User: The target is a nitroreductase family deazaflavin-dependent oxidoreductase from Gammaproteobacteria.

Target sequence: MKRIRLVVEKTKASNGVPPGWLVKLFTRINVMVYRGSRGRLMNTLAGRPICLVEMIGRRSQKTITIPLMYVPDSERVYLVASQGGAPRHPAWYYNLIDNPNVVILAAGTRRAMRAEVIEGSARSKVWRRCVECYPEYEVYRTRTDREIPVFVCRPLMS

Starting binder: MSLNDIIFILIYKYYYVDSDGNYDDYPYNFYYEYDYDDVYYFDFDIFFVGLEFAKEEVEKELKKQ

Predicted structure:
């Protein structure tokens, strides 16, 4: 049994996390605007690209759509489950482990892809590329003892 | 400047800058617990990137004053 704990600050955010309702509202707007504009609006943040990932929720078994920052590499997409260096993996990590076949909307295209965690020396190479695009991943790595998962998403047949 | 950039600057100013123009140098503290339902509509890294970008932009504004 899990407890739901959302901290809602009426007057001030504490310790750097916005209220849960604001996070949910922004996310819904991002998905709707991204889809409605066919990826032309709300597709970047601070010069970095954002994609939408359609996945199956592990517990709910429903299709959900999450905007994620990503790192493109040819036909591949890298997704980093850093959660700012939090001690636990984000929930979408577990969704992808259980249901790795996803749909990714990125750079104006919608593609069926398979997400797999990369390990070993190949992971080290991909990690460095991810840090080139978003240097804060290295900071997040130092905040936690868990090895931050990196997914390599490859196109499913086409 | 993208639409997301502007949105995060506004969020940052509203939540993290007090009426005197002071602001926190925040490390993110993680006190969300996972929802019973594993349907997430969000990823926190977008918020960390957005808020850090906004902090930098607001700091630039304050230095010009």
């Amino acid at each position: 049994m899990k407890r739901i704990r959302l901290v809602v600050e009426k007057t001030k955010a504490s310790n750097g996390v916005p209220p849960g309702w604001l996070v949910k509202l922004f996310t819904r707007i991002n998905v709707m605007v991204y889809r409605g504009s066919r990826g032309r609006l709300m597709n970047t943040l601070a010069g970095r690209p954002i994609c939408l990932v359609e996945m199956i929720g592990r517990r709910s078994q429903k299709t959900i759509t999450i905007p994620l920052m990503y790192v493109p590499d040819s036909e591949r997409v890298y997704l980093v489950a850093s959660q700012g260096g939090a001690p636990r993996h984000p929930a979408w990590y577990y969704n992808l482990i259980d249901n790795p076949n996803v749909v990714i909307l990125a750079a104006g295209t919608r593609r069926a892809m398979r997400a797999e965690v990369i390990e070993g020396s190949a992971r080290s190479k991909v990690w460095r590329r991810c840090v080139e695009c978003y240097p804060e991943y290295e900071v997040y790595r130092t905040r936690t003892d868990r090895e931050i998962p990196v997914f390599v998403c490859r196109p499913l047949m086409s | 400047m993208s639409l997301n950039d502007i949105i995060f600057i506004l969020i940052y100013k509203y939540y993290y800058v007090d009426s005197d123009g002071n602001y926190d140098d925040y490390p993110y503290n993680f006190y969300y617990e996972y929802d019973y339902d594993d349907v997430y509509y969000f990823d926190f890294d977008i918020f960390f990137v957005g808020l850090e970008f906004a902090k930098e932009e607001v700091e630039k504004e304050l230095k010009k004053q």

All structures and effects on binding here are computed predictions, not measurements.

Should the binder with E33Y, Y40E and F48Y be considered a gain-of-binding variant?

Advisor: Yes, it is predicted to gain binding, and becomes the working design. Glu33 only grazes the target, whereas Tyr33 packs on target Val17. Position 40 leaves target Ala91 to hydrogen-bond with target Ser60, and Tyr48 keeps the old ring's contacts. The pose shifts, and binder Asp37 gains a salt bridge to target Arg59. No single edit can be credited.

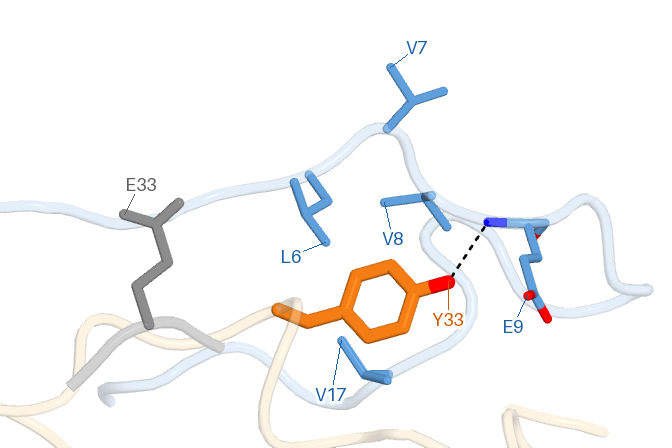
E33Y near target Val17, with the old binder overlaid on the new pose: old side chain gray, new orange, target residues blue. Dashes in these pictures mark polar contacts in a single prediction; the text goes by what most predictions agree on, which may be fewer bonds.

User: Explain what Y34K does to binding.

Advisor: It leaves predicted binding about unchanged and is not kept. Tyr34 packs on target Val17 and Gly20 and hydrogen-bonds to the target's Pro18 backbone; lysine merely brushes target Arg88. New contacts in the shifted pose, including binder Asn4 to target Asn30, may compensate.

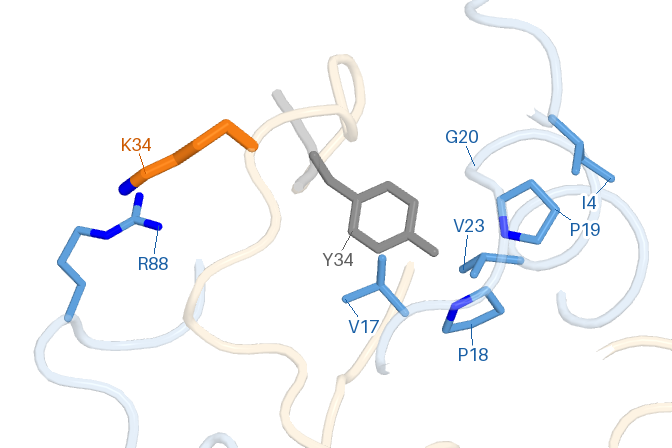
Y34K with target Val17, Pro18, Gly20 and Arg88.

User: How would Y16S, F44T and F47V change engagement with the target?

Advisor: Modelled engagement stays about level, so the working design stands. The smaller side chains all touch less: position 16 loses its hold on target Gly16, position 44 leaves target Gln83, and position 47 retains only target Val23. The contacts do not explain why this costs so little.

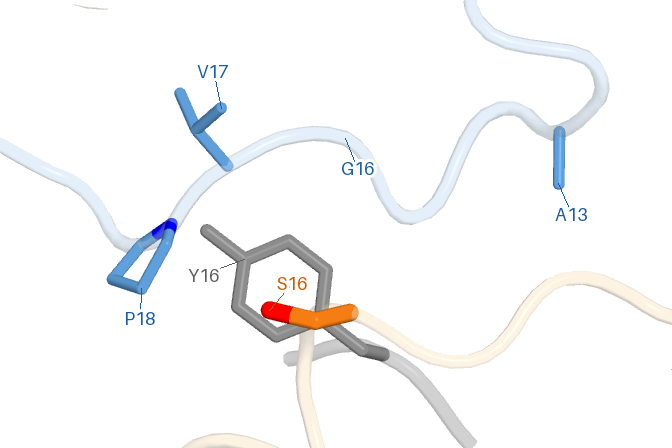
Y16S with target Ala13, Gly16 and Pro18.

User: Does F47L alone count as a gain-of-binding variant?

Advisor: Yes, a gain is predicted, and it carries forward. In the second helix, Phe47 touches target Pro18, Val23 and Phe26; leucine touches only Val23. The pose shifts, bringing binder Ile11 onto target Phe26 and binder Asn4 into a hydrogen bond with target Asn30. Leucine may let the first helix settle better, though valine, with other edits, brought no gain.

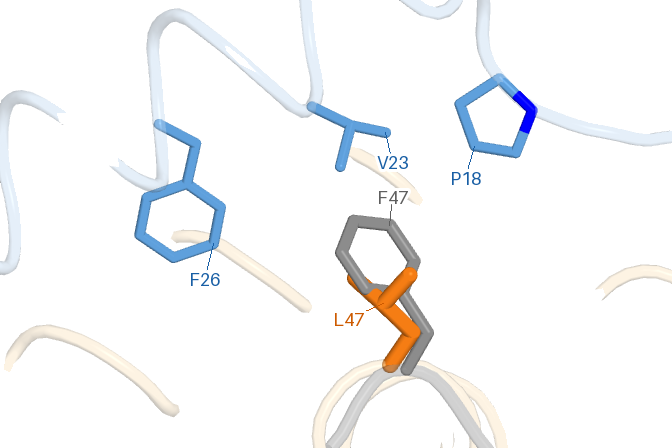
F47L with target Pro18, Val23 and Phe26.

User: Explain the effect of Y16F, S19P and Y28D.

Advisor: They enhance predicted binding and join the working design. Without its hydroxyl, Phe16 loses the hydrogen bond to target Gly16 but stays on target Pro18. Pro19 scarcely reaches the target, and Asp28 gives up tyrosine's contact with target Arg143. Binder Ile11, Tyr15 and Pro27 add packing on target Val17 and Pro18, so better coverage of that nonpolar loop may explain the joint gain.

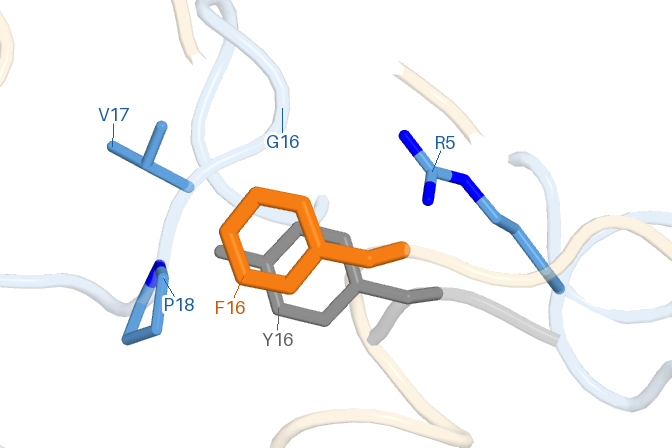
Y16F with target Gly16, Val17 and Pro18.

User: How would D24E, Y34W and D38L change engagement?

Advisor: They weaken it sharply in the prediction and are dropped. Position 24 has no lasting contact either way, and Trp34 keeps tyrosine's contacts. Asp38, however, hydrogen-bonds to target Ser60 and the backbone of target Arg59, while Leu38 lies against target Lys24 in a shifted pose. Losing that polar anchor is a plausible cause, though not isolated.

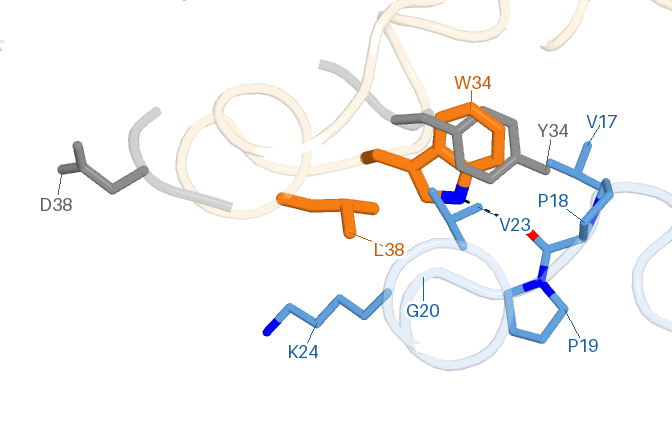
Y34W and D38L near target Pro18, Val23 and Lys24, with the old binder overlaid on the new pose.

User: Should Y32F be considered a gain-of-binding variant?

Advisor: No, it is predicted to be neutral and is not adopted. Tyr32 rests on target Arg88, which phenylalanine only skims. The hydroxyl and that loop contact seem to contribute little.

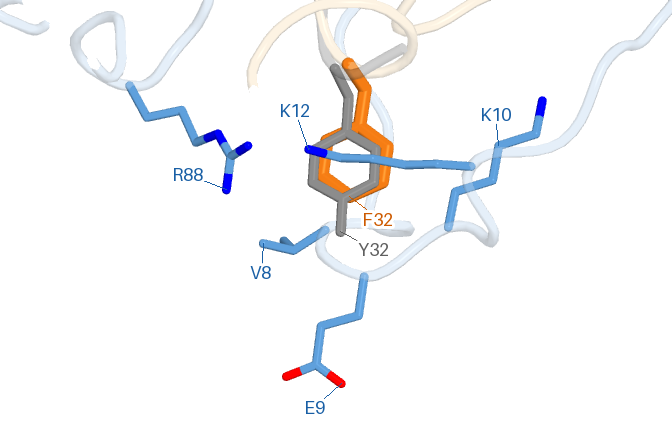
Y32F with target Lys12 and Arg88.

User: Explain what P19D, D43N and V49A do to binding.

Advisor: They greatly impair predicted binding, so none is kept. Asp43 hydrogen-bonds to target Trp92 and pairs backbones with target Pro67; Asn43 retains only packing on target Leu68 as the pose shifts. Asp19 has no stable contact, and Ala49 trades target Arg48 for Tyr134. The carboxylate may be the better partner for tryptophan's ring NH, but the other edits could contribute.

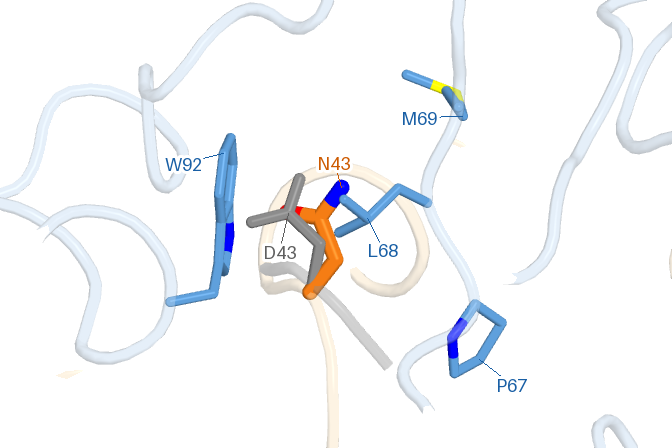
D43N with target Pro67, Leu68 and Trp92.

User: How would D35S change engagement?

Advisor: It weakens modelled engagement and is set aside. Binder Asp35 hydrogen-bonds to target Gln83 and the backbone of target Ala91, and packs on target Pro90. Serine holds none of these, probably because it is too short and uncharged to bridge them.

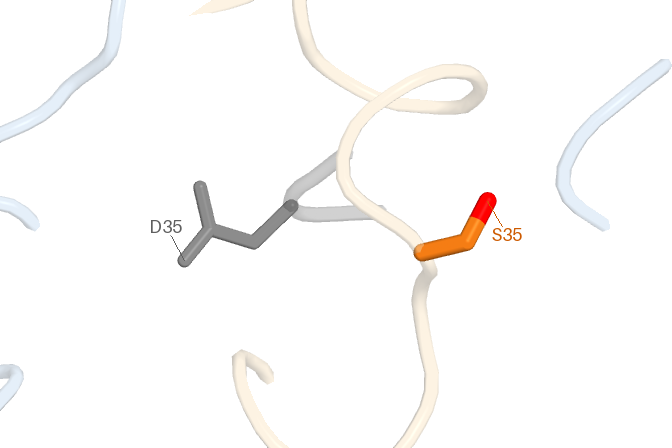
D35S, with the old binder overlaid on the new pose and no target residue near enough to draw.

User: Is L51F a gain-of-binding variant?

Advisor: Yes, it is expected to gain binding and enters the working design. Leu51, in the second helix, makes no persistent target contact, and phenylalanine just reaches target Pro18. Elsewhere, binder Tyr31 gains a backbone hydrogen bond to target Gln83, and binder Tyr32 packs on target Ala86. The benefit may therefore be indirect, through how the binder's loop sits.

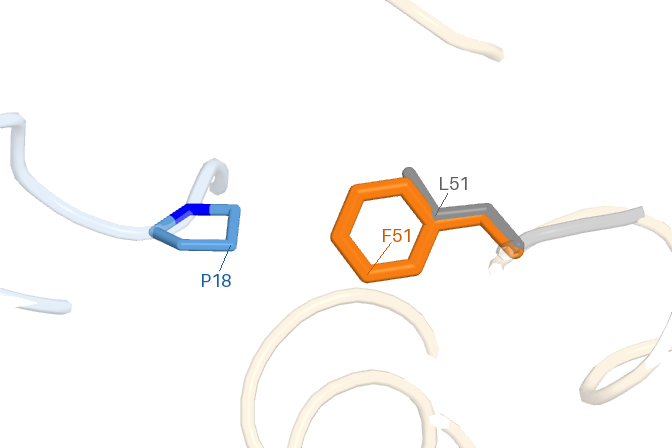
L51F with target Pro18.

User: Explain the effect of Y15D, D38V and F42V.

Advisor: They severely impair predicted binding and are discarded. Tyr15 covers target Val17, Pro18, Pro19 and Leu22; aspartate instead hydrogen-bonds to target Ser14. Val38 loses aspartate's hydrogen bonds to the target's Arg58–Ser60 loop. Phe42 sits against target Phe26, Thr27, Asn30 and Pro67, while valine meets only target Val23. The pose shifts, and any of these losses could matter.

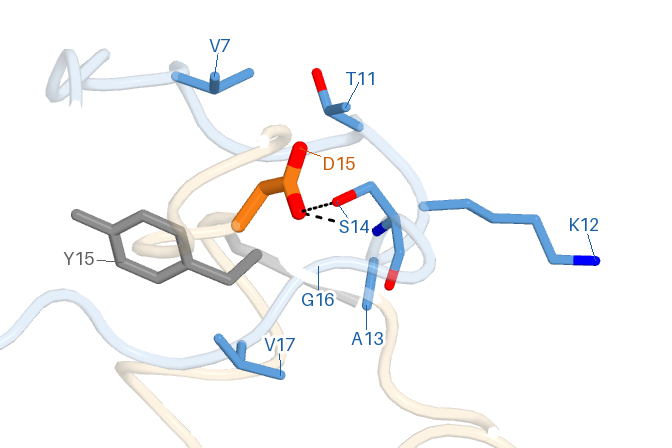
Y15D with target Ser14, Gly16 and Val17.

User: How would F30Y change engagement?

Advisor: It is predicted to weaken engagement greatly and is left out. Phe30 packs on target Val17, but tyrosine keeps no steady contact, and neighbouring binder Tyr31 loses target Gln83 and Gly84. The added hydroxyl may be poorly accommodated in this nonpolar setting, unsettling the binder's loop.

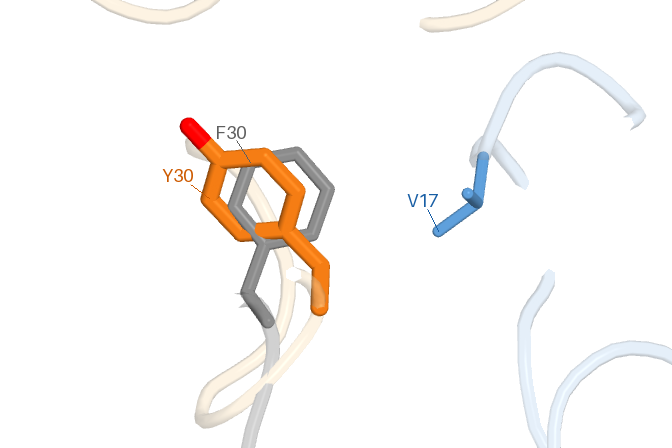
F30Y with target Val17.

User: Should D43Q, F44Y and D45L together be considered a gain-of-binding variant?

Advisor: No, they bring a large predicted loss, and the working design stays. Beforehand, Asp43 hydrogen-bonds to target Trp92, Phe44 packs on target Gln83 and Gly84, and Asp45 hydrogen-bonds to target Ser82 and Gly84. The variant cannot be placed reliably, so its contacts are unknown. Removing both carboxylates is a likely cause.

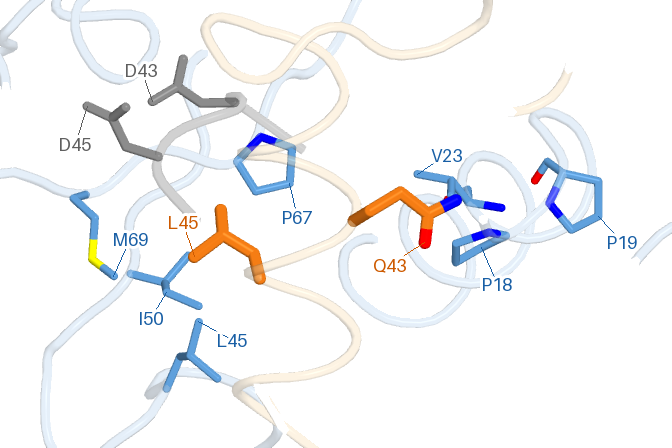
D43Q and D45L, overlaid on the earlier pose, with target Leu45, Ile50, Pro67 and Met69.

User: Explain what Y32R does to binding.

Advisor: Computed binding hardly changes, and the edit is not retained. Tyr32 now packs along target Ala86 to Arg88 and hydrogen-bonds to the latter's backbone. Arginine instead puts a positive charge beside that target arginine. Tolerance of both this and phenylalanine suggests the position matters little.

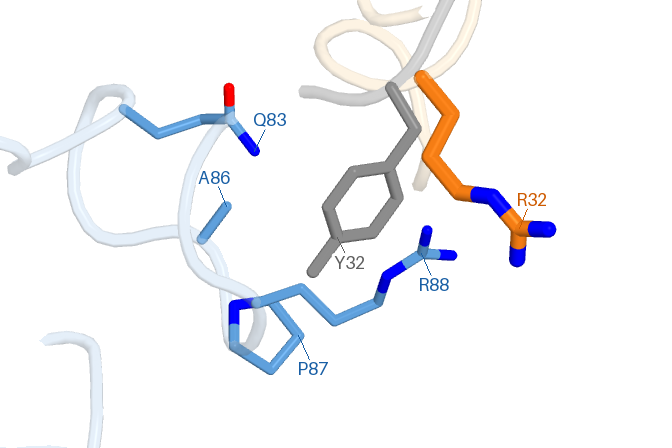
Y32R with target Ala86, Pro87 and Arg88.

User: How would F42L, D45M and G50R change engagement?

Advisor: Predicted engagement falls steeply, so they are not carried forward. Leucine replaces the ring lying on target Phe26, methionine removes the carboxylate bonded to target Ser82, and arginine adds bulk where glycine grazes target Leu45. No dependable pose emerges to tell these effects apart.

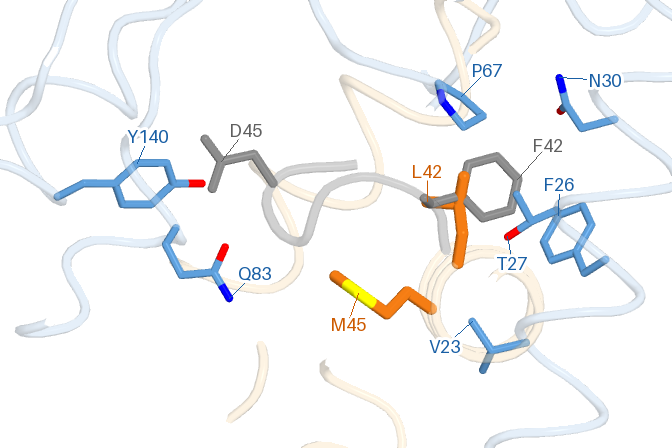
D45M and F42L, overlaid on the earlier pose, with target Phe26, Thr27, Pro67 and Gln83.

User: Do E40L, Y41I and D43Y make a gain-of-binding variant?

Advisor: No, they are predicted to lose heavily and are rejected. Glu40 lies on target Ile64 and hydrogen-bonds to the backbone of target Thr65, Tyr41 covers target Gly20, Val23 and Lys24, and Asp43 engages target Trp92. The variant's placement is too uncertain to show new contacts, though losing Asp43 again accompanies a large drop.

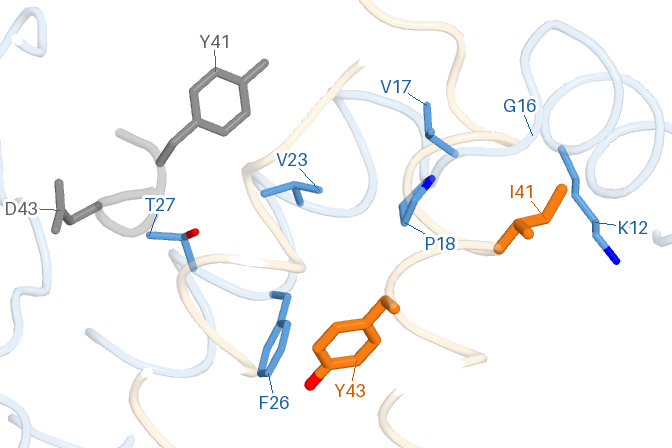
D43Y and Y41I, overlaid on the earlier pose, with target Pro18, Val23, Phe26 and Thr27.

User: Which design is best overall, and what does this target want?

Advisor: The best carries E33Y, Y40E, F48Y, F47L, Y16F, S19P, Y28D and L51F. It is predicted to bind far better than the start, with a confidently modelled interface.

Final binder: MSLNDIIFILIYKYYFVDPDGNYDDYPDNFYYYYDYDDVEYFDFDILYVGFEFAKEEVEKELKKQ

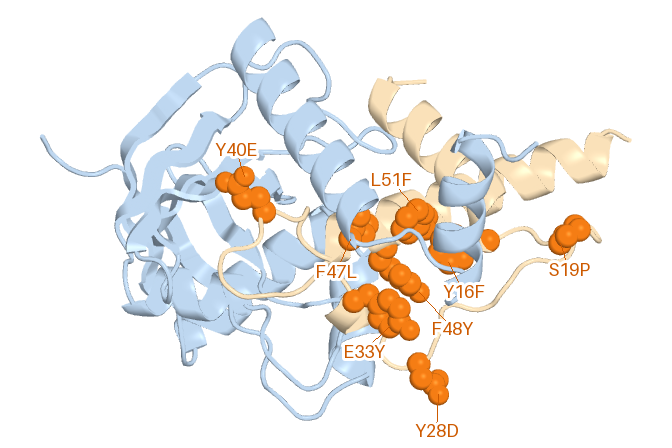
The final complex, target pale blue and binder pale orange, with side chains that differ from the start as orange spheres.

The predictions favor nonpolar cover for target Val17, Pro18, Val23 and Phe26, supplied by binder Ile11, Tyr15, Phe16, Phe30, Phe42 and Leu47. Single edits support leucine over phenylalanine at binder position 47, phenylalanine over leucine at 51, and no hydroxyl at 30.

They also favor aspartates facing the target's hydrogen-bond donors: binder Asp35 at target Gln83 and Ala91, Asp38 at the target's Arg58–Ser60 loop, Asp43 at target Trp92, and Asp45 at target Ser82. Only Asp35 is tested alone; the others are implicated by combined edits, as are Tyr15 and Phe42.

Binder positions 32 and 34 appear more forgiving. What the predictions argue against is replacing those aspartates, even with serine or asparagine, or giving up the rings at binder positions 15 and 42.